Biochemist: The target is a bacterial helix-turn-helix domain-containing protein: MNERWLSVEEIADHLGVSRDTVYGWIATREMPAHRVGRLWKFQTSEVDDWVRRGRAADEGSGTIKEEPGRSKPARMSR

The starting antibody Fv is: VH: EVTLKESGPALVKPTQTLTLTCTFSGFSLSIKESSFGWIRQPPGKALEWLANIDKKDEKYYNPSLKNRLTISKDTSKNQVVLTMTNMDPVDTATYYCARVIARRFAVWGQGTMVTVSS VL: DIQMTQSPSSLSASVGDRVTITCLASEDIYIFLAWYQQKPGKAPKLLIYAASRLQSGVPSRFSGSGSGTDYTLTISSLQPEDFATYYCQQNALYPYTFGGGTKVEIK

Here is the predicted structure of the unmutated complex.
Amino acid sequence: MNERWLSVEEIADHLGVSRDTVYGWIATREMPAHRVGRLWKFQTSEVDDWVRRGRAADEGSGTIKEEPGRSKPARMSR
Amino acid sequence: EVTLKESGPALVKPTQTLTLTCTFSGFSLSIKESSFGWIRQPPGKALEWLANIDKKDEKYYNPSLKNRLTISKDTSKNQVVLTMTNMDPVDTATYYCARVIARRFAVWGQGTMVTVSS
Amino acid sequence: DIQMTQSPSSLSASVGDRVTITCLASEDIYIFLAWYQQKPGKAPKLLIYAASRLQSGVPSRFSGSGSGTDYTLTISSLQPEDFATYYCQQNALYPYTFGGGTKVEIK
Repeated sequence: MNERWLSVEEIADHLGVSRDTVYGWIATREMPAHRVGRLWKFQTSEVDDWVRRGRAADEGSGTIKEEPGRSKPARMSR
Repeated sequence: EVTLKESGPALVKPTQTLTLTCTFSGFSLSIKESSFGWIRQPPGKALEWLANIDKKDEKYYNPSLKNRLTISKDTSKNQVVLTMTNMDPVDTATYYCARVIARRFAVWGQGTMVTVSS
Repeated sequence: DIQMTQSPSSLSASVGDRVTITCLASEDIYIFLAWYQQKPGKAPKLLIYAASRLQSGVPSRFSGSGSGTDYTLTISSLQPEDFATYYCQQNALYPYTFGGGTKVEIK
């Protein structure tokens, strides 16, 4: 099966982060990204491998935030 | 600590090929797993990007120099090499090598001045 | 190619002054901008990357801001060692391109 080229929006959704986080990771942490013309394009296999190597790990910031006023998330069951 | 040092001729005649070598040193770093670039600066003028070579040995060149440039890694000598063909007096400049981290030139060599003159 | 227009080309300032240098890109560079400092006879030194990230070892009086096409380097309180030429550089798209430089001189 051929892997689809994802946009910045799509790879951000895949990782559960903002588009600005994606641009920041490209610019600061060498997140795998390709230019196709003027567009940023991504392959999930490259990006997932980059994540597994610990390259997306925060240097003391950027945890998935629990929103105030929510009941306990089902995080441990997911 | 990472250091870079450029070496090559200080004087080159017009039409000759310039070969510059950047020697890379530092603990816990592999030239194979590192990205590098070359930048030049004519006397009293702005910086001009020449070429990059990435971790996958992919090479990128300034198109304004019309295939005059070749960049390569020599992992056995821990060196990055730039060749520039058909030198002209307008190519007189200080030539810098630099380590590239996430698209930025994070560490620069001291530079080597190359004069192109008859 | 992405053109980088840097202003001013030179300025005179006193120790303690707040200095602001502007860099305009000919198209959106999505925060892929670096700032370099160069003293006479020396290699450039990286100050700021990703528009606003301070390079290790750079004093906190240096800051960068901007997005899209408009970027700024600020020195909050100019020191004697800050008299130098400053260059912006986009690294969004090859070929990488530099601004023309801003020379900061003692008044």

Structural biologist: All the structures and outcomes here are computed predictions about the interface, not measurements.

Biochemist: Numbering each chain sequentially, what do light E27G and I31L do?

Structural biologist: Light E27 forms a salt bridge with target R38, while light I31 grazes target Y23 and G24. The mutant is expected to be a much weaker binder. It has no reliable pose, plausibly because glycine gives up the charge pair and loosens the loop.

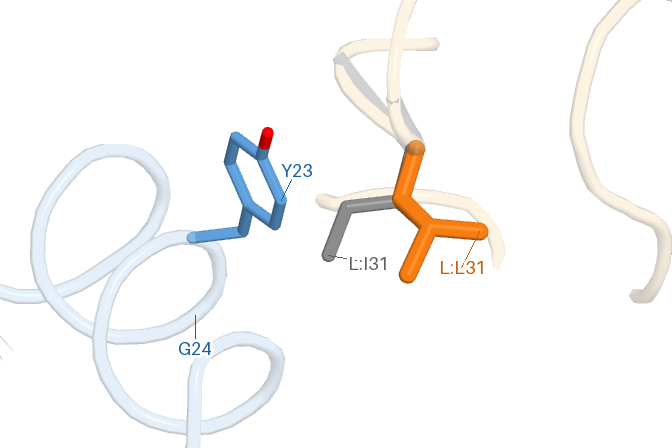
Light I31L is overlaid on the earlier pose near target Y23 and G24, with the old side chain gray, the new orange and the target blue. Each close-up shows one of several predicted models, with close polar atoms joined by dashes; only those that persist from model to model count as bonds in the text.

Biochemist: What about light F32R with L93H?

Structural biologist: Light F32 nestles against target Y23, I26, A27 and W40, and light L93 skims target R35, G37 and R38. This pair is predicted to diminish binding sharply. No convincing complex emerges, and arginine probably suits that largely nonpolar patch poorly.

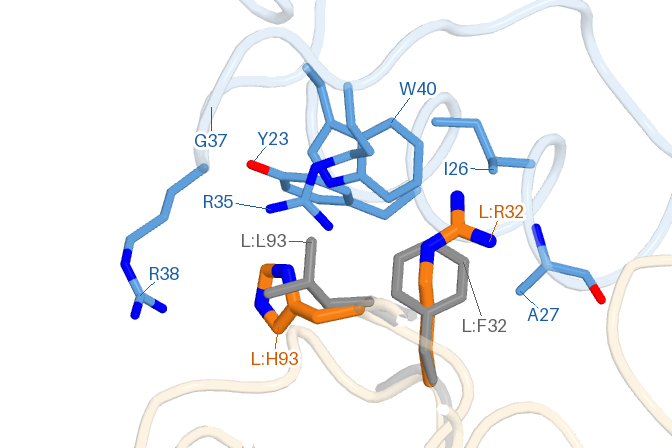
Light F32R and L93H are overlaid on the earlier pose near target Y23, R38 and W40.

Biochemist: And heavy K55Y with A102Q?

Structural biologist: Heavy K55 pairs with target E30, though near the like charge of target R55, and heavy A102 rests on target T28. The mutations are predicted to be very harmful. The pose becomes uncertain, perhaps through loss of the salt bridge or crowding by glutamine.

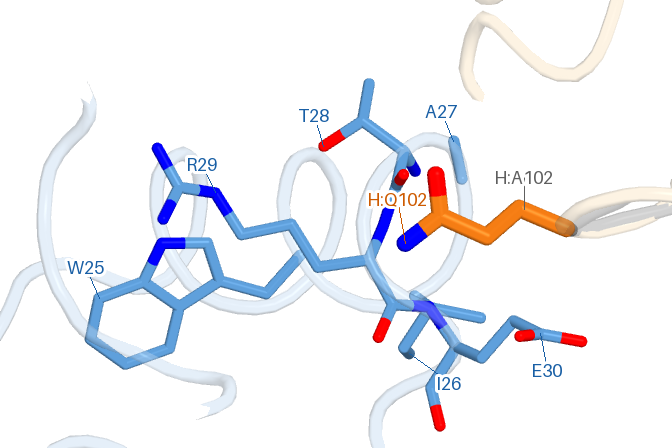
Heavy A102Q is overlaid on the earlier pose near target T28 and E30.

Biochemist: How do heavy A102M and R104T fare?

Structural biologist: Beside the alanine on target T28, heavy R104 brushes target A27 and T28. A weaker binder is expected. There is no dependable pose, but methionine may need more room than alanine.

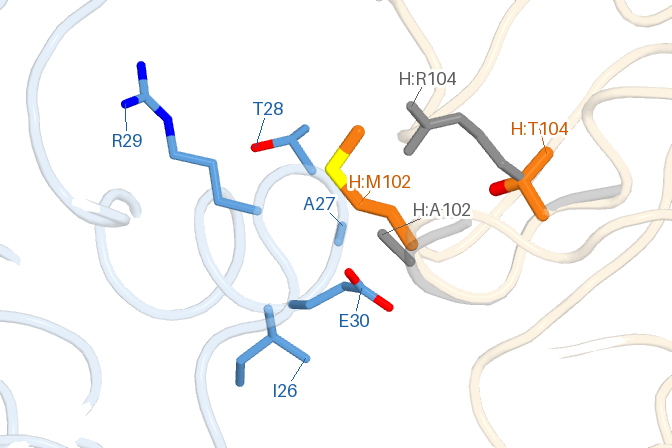
Heavy A102M and R104T are overlaid on the earlier pose near target A27 and T28.

Biochemist: What of heavy R104H with light I31V?

Structural biologist: Both original contacts are faint, heavy R104 with target A27 and T28, light I31 with target Y23 and G24. The pair is predicted to diminish binding greatly. The antibody cannot be placed confidently, and such slight contacts don't explain why.

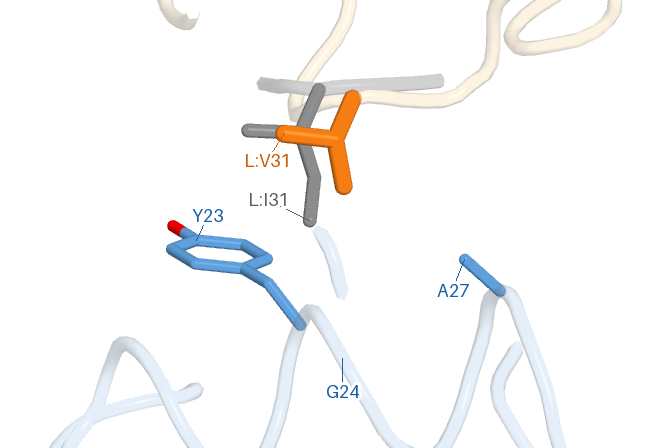
Light I31V is shown with target Y23, G24 and A27.

Biochemist: Suppose light I31V comes with light A92D?

Structural biologist: Light I31 grazes target Y23 and G24, and light A92 makes a backbone hydrogen bond to target R35. This is predicted to be very harmful, leaving no trustworthy pose. Valine recurs from the previous mutant and may be responsible, but it is never changed alone.

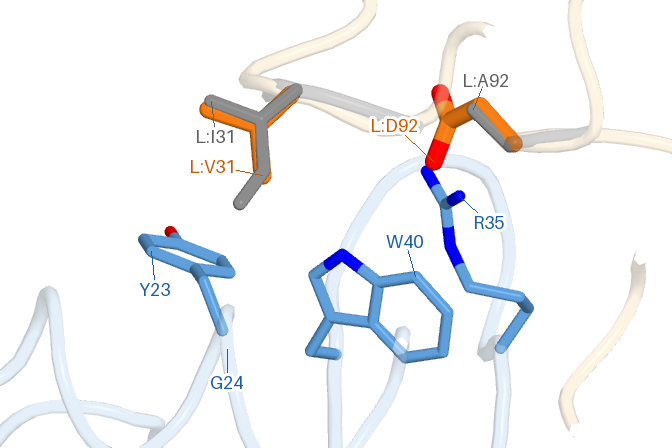
Light A92D and I31V are overlaid on the earlier pose near target Y23 and R35.

Biochemist: What happens with light I31P and R53K?

Structural biologist: The isoleucine only brushes target Y23 and G24, as the arginine does target T28. Together the mutations are predicted to boost binding, giving the best design so far, so both carry forward. Light P31 now packs against target Y23, light K53 against target T28 and light L93 against target R38. Meanwhile light Y30 leaves target Y23, and heavy R103 nears the like charge of target R35. Proline may hold its loop in a favorable shape, though lysine could share the credit.

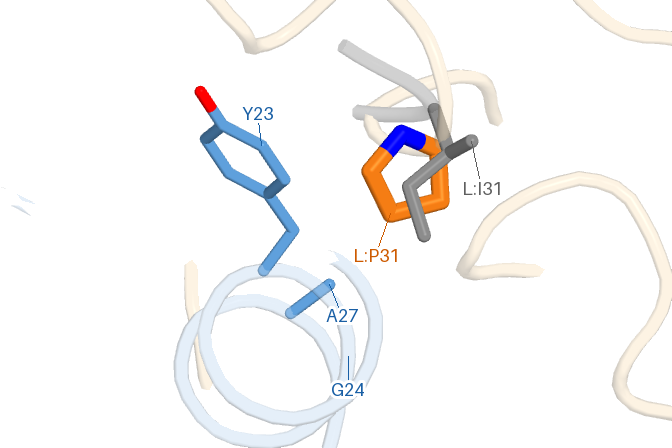
Light I31P is shown with target Y23, G24 and A27.

Biochemist: From there, what about heavy I101N and light L93Q?

Structural biologist: Heavy I101 just reaches target E30, and light L93 lies against target R35 and R38. The mutant is expected to be a far weaker binder. Its placement is unclear, but glutamine may pack less well along the arginines' hydrocarbon stems.

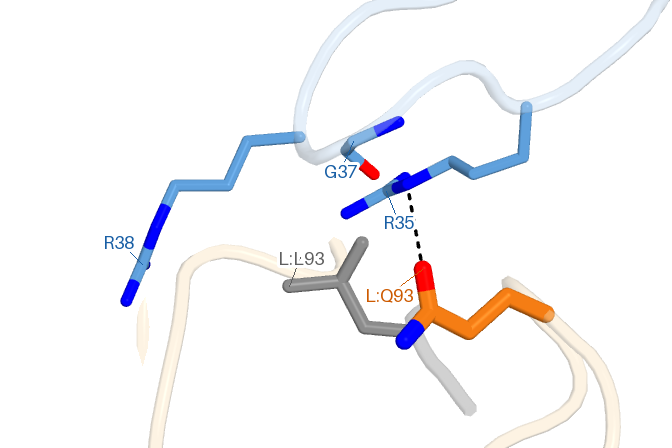
Light L93Q is shown with target R35, G37 and R38.

Biochemist: And light Y30W with L93M?

Structural biologist: Light Y30 now lacks a consistent contact, while light L93 leans on target R35 and R38. These are predicted to be helpful, and both join the best design so far. In a shifted pose, light W30 covers target D20 and Y23, and light M93 retains target R38. The larger ring probably reaches surface that tyrosine misses.

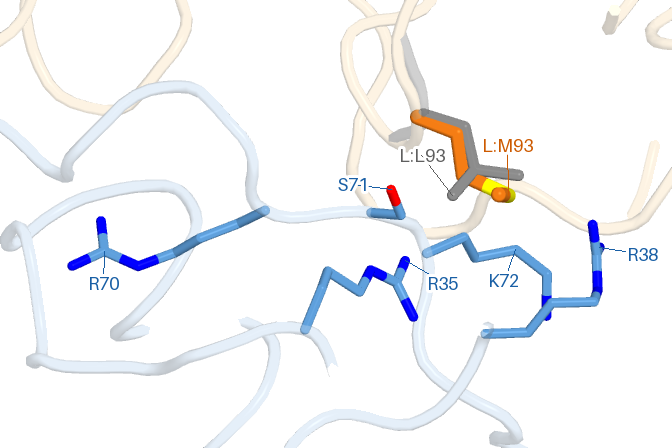
Light L93M is shown near target R35 and R38, with the old binder overlaid on the new pose.

Biochemist: What do heavy R103M and light M93L do?

Structural biologist: Heavy R103 sits against target W40, and light M93 against target R38. The pair is predicted to be harmless, with binding about level, and neither is kept. As the pose shifts, heavy M103 meets target I26 and W40, light L93 meets target R35 and R38, and light F32 regains target Y23. Both sites seem to accept nonpolar packing, unless opposing effects cancel.

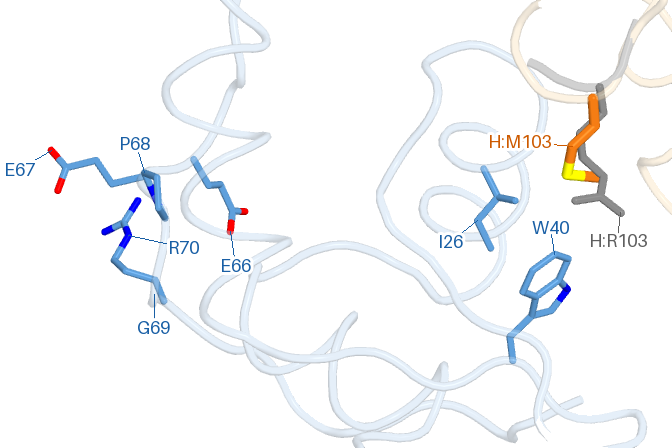
Heavy R103M is shown with target I26 and W40.

Biochemist: How about heavy R99E with light M93S?

Structural biologist: Heavy R99 has no lasting target contact, and light M93 rests on target R38. These mutations are predicted to diminish binding. The pose moves, heavy E99 remains unengaged, and light S93 hydrogen-bonds to target R35. That bond may not repay the lost packing, or the charge reversal may act indirectly.

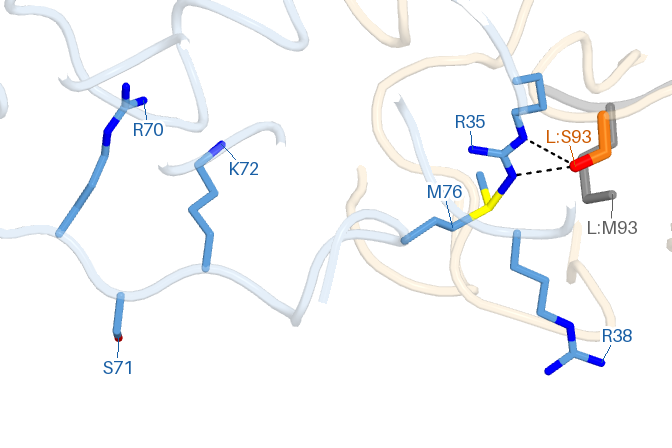
Light M93S is shown with target R35 and R38.

Biochemist: And heavy Y60L with A102Y?

Structural biologist: Heavy Y60 makes no regular contact, while heavy A102 fits against target T28 and E30. A much weaker binder is expected. Heavy Y102 touches target T28, R29 and E30 and hydrogen-bonds to target R55, but the pose changes and heavy K56 loses its salt bridge to target E46. The bulky ring may push the heavy chain out of position.

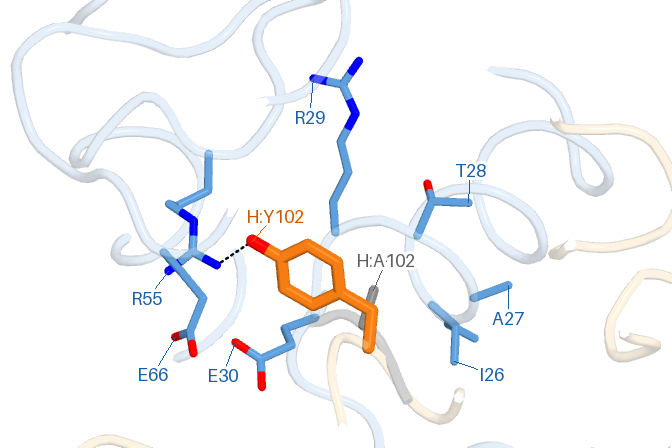
Heavy A102Y is shown with target T28, R29, E30 and R55.

Biochemist: What comes of light P31L and N91D?

Structural biologist: Light P31 lies on target Y23, and light N91 has no stable target partner. The combination is predicted to be very harmful. No clear pose results, possibly because the loop loses proline's restraint, though aspartate could contribute.

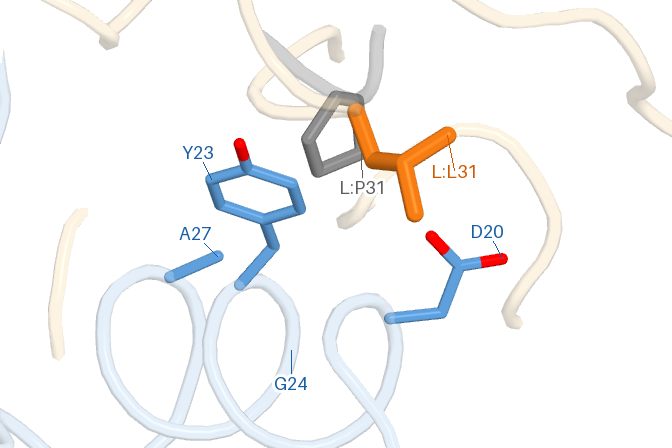
Light P31L is shown with target D20, Y23, G24 and A27.

Biochemist: What about light W30I and M93D?

Structural biologist: The tryptophan covers target D20 and Y23, and the methionine contacts target R38. Replacing them is predicted to diminish binding severely. The arrangement is uncertain, but both replacements offer less packing surface, which a negative charge apparently cannot offset here.

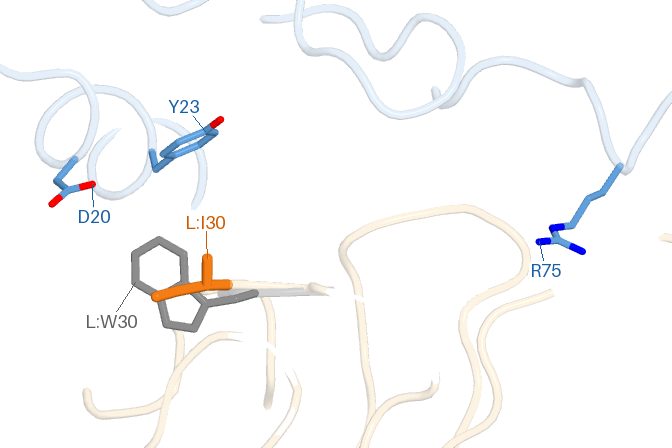
Light W30I is shown with target D20, Y23 and R75.

Biochemist: How do light A92D and Y94M fare?

Structural biologist: Light A92 has its backbone hydrogen bond to target R35, and light Y94 has no persistent contact. This mutant is expected to be a stronger binder and becomes the best design so far. In an adjusted pose, light D92 keeps that bond and adds salt bridges to target R35 and R78, while light M94 stays unengaged. Charge pairing is the likely gain, although the earlier result alongside light I31V suggests that it depends on context.

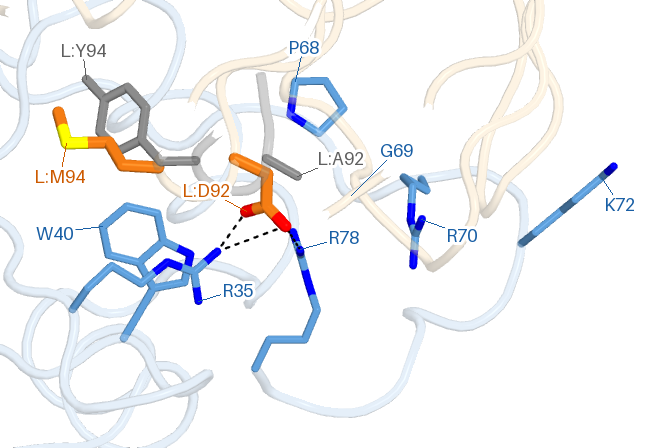
Light A92D and Y94M are shown with target R35, W40 and R78.

Biochemist: On that design, what do light E27Y and A50L do?

Structural biologist: Light E27 still pairs with target R38, and light A50 skims target A27 and T28. The changes are predicted to be highly harmful, with no credible pose. Like glycine, tyrosine cannot form the salt bridge, which may explain both results, though leucine might also crowd the target helix.

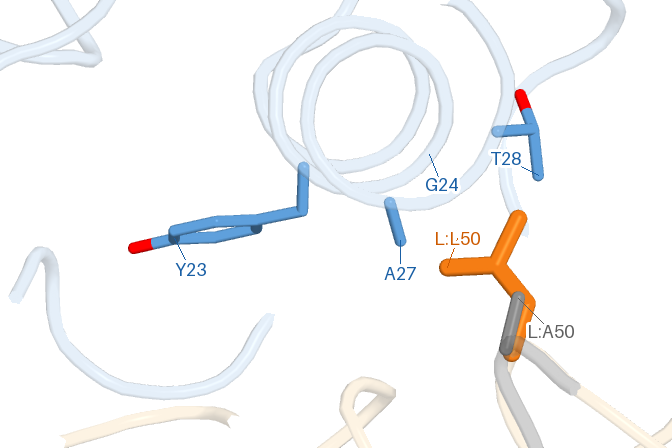
Light A50L is overlaid on the earlier pose near target A27 and T28.

Biochemist: And light D28Y with I29W?

Structural biologist: Light D28 packs against target R75 and makes a backbone hydrogen bond to target R78, which light I29 brushes. A far weaker binder is expected. The complex is poorly defined, and the large rings may distort the loop while removing an acid near those arginines.

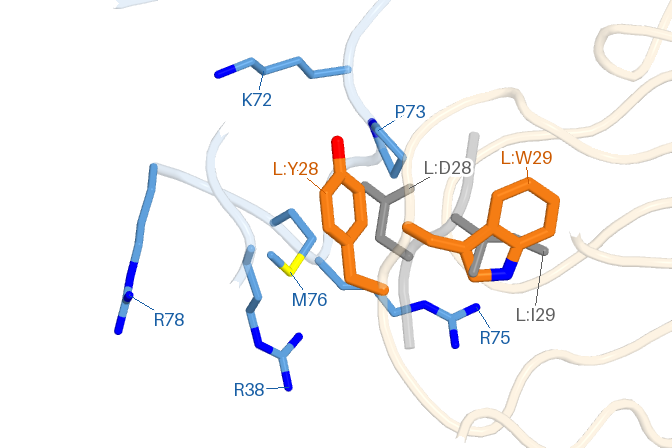
Light D28Y and I29W are shown with target R38, R75 and R78.

Biochemist: What about light W30Y and P31I?

Structural biologist: Light W30 now contacts target D20, Y23, R70 and R75, with a backbone hydrogen bond to target R78, and light P31 rests on target Y23. Restoring the starting residues is predicted to diminish binding greatly. The pose shifts, light Y30 retains only target Y23, and light D92 loses its bridge to target R78. Light I31 packs against target Y23 and A27, and light F32 regains target Y23, but this seemingly cannot replace the hold on the target's C-terminal tail.

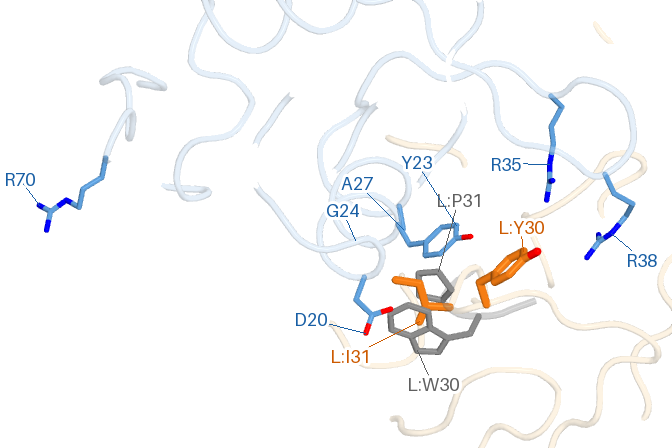
Light W30Y and P31I are shown with target D20, Y23, A27 and R70.

Biochemist: Which design is best overall?

Structural biologist: The one carrying light Y30W, I31P, R53K, A92D, L93M and Y94M, with the heavy chain unchanged. Its modelled interface is confident, and it is expected to be a much stronger binder than the start: VH: EVTLKESGPALVKPTQTLTLTCTFSGFSLSIKESSFGWIRQPPGKALEWLANIDKKDEKYYNPSLKNRLTISKDTSKNQVVLTMTNMDPVDTATYYCARVIARRFAVWGQGTMVTVSS VL: DIQMTQSPSSLSASVGDRVTITCLASEDIWPFLAWYQQKPGKAPKLLIYAASKLQSGVPSRFSGSGSGTDYTLTISSLQPEDFATYYCQQNDMMPYTFGGGTKVEIK

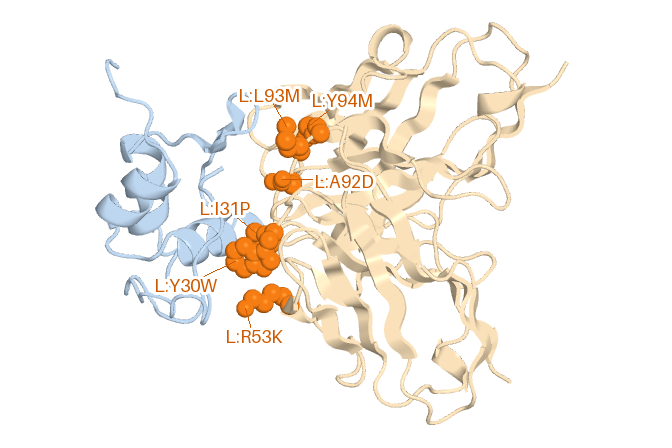
The whole final complex shows the target in pale blue, the binder in pale orange and the mutated side chains as orange spheres.

Biochemist: So what does this target want from a binder?

Structural biologist: The mutations come in pairs, so individual preferences are inferences. The predictions favor a broad aromatic at light 30, proline at light 31 and phenylalanine at light 32, covering target D20, Y23, I26, A27 and W40. They favor acids at light 27 and 92 for target R38, R35 and R78, with methionine or leucine at light 93 along target R38. Light Y49 and K53 and a small residue at heavy 102 gather around target T28, while heavy K55 and K56 pair with target E30 and E46. The predictions disfavor breaking those salt bridges, adding bulk at heavy 102 or light 28 and 29, and putting polar or charged side chains at light 32 or 93.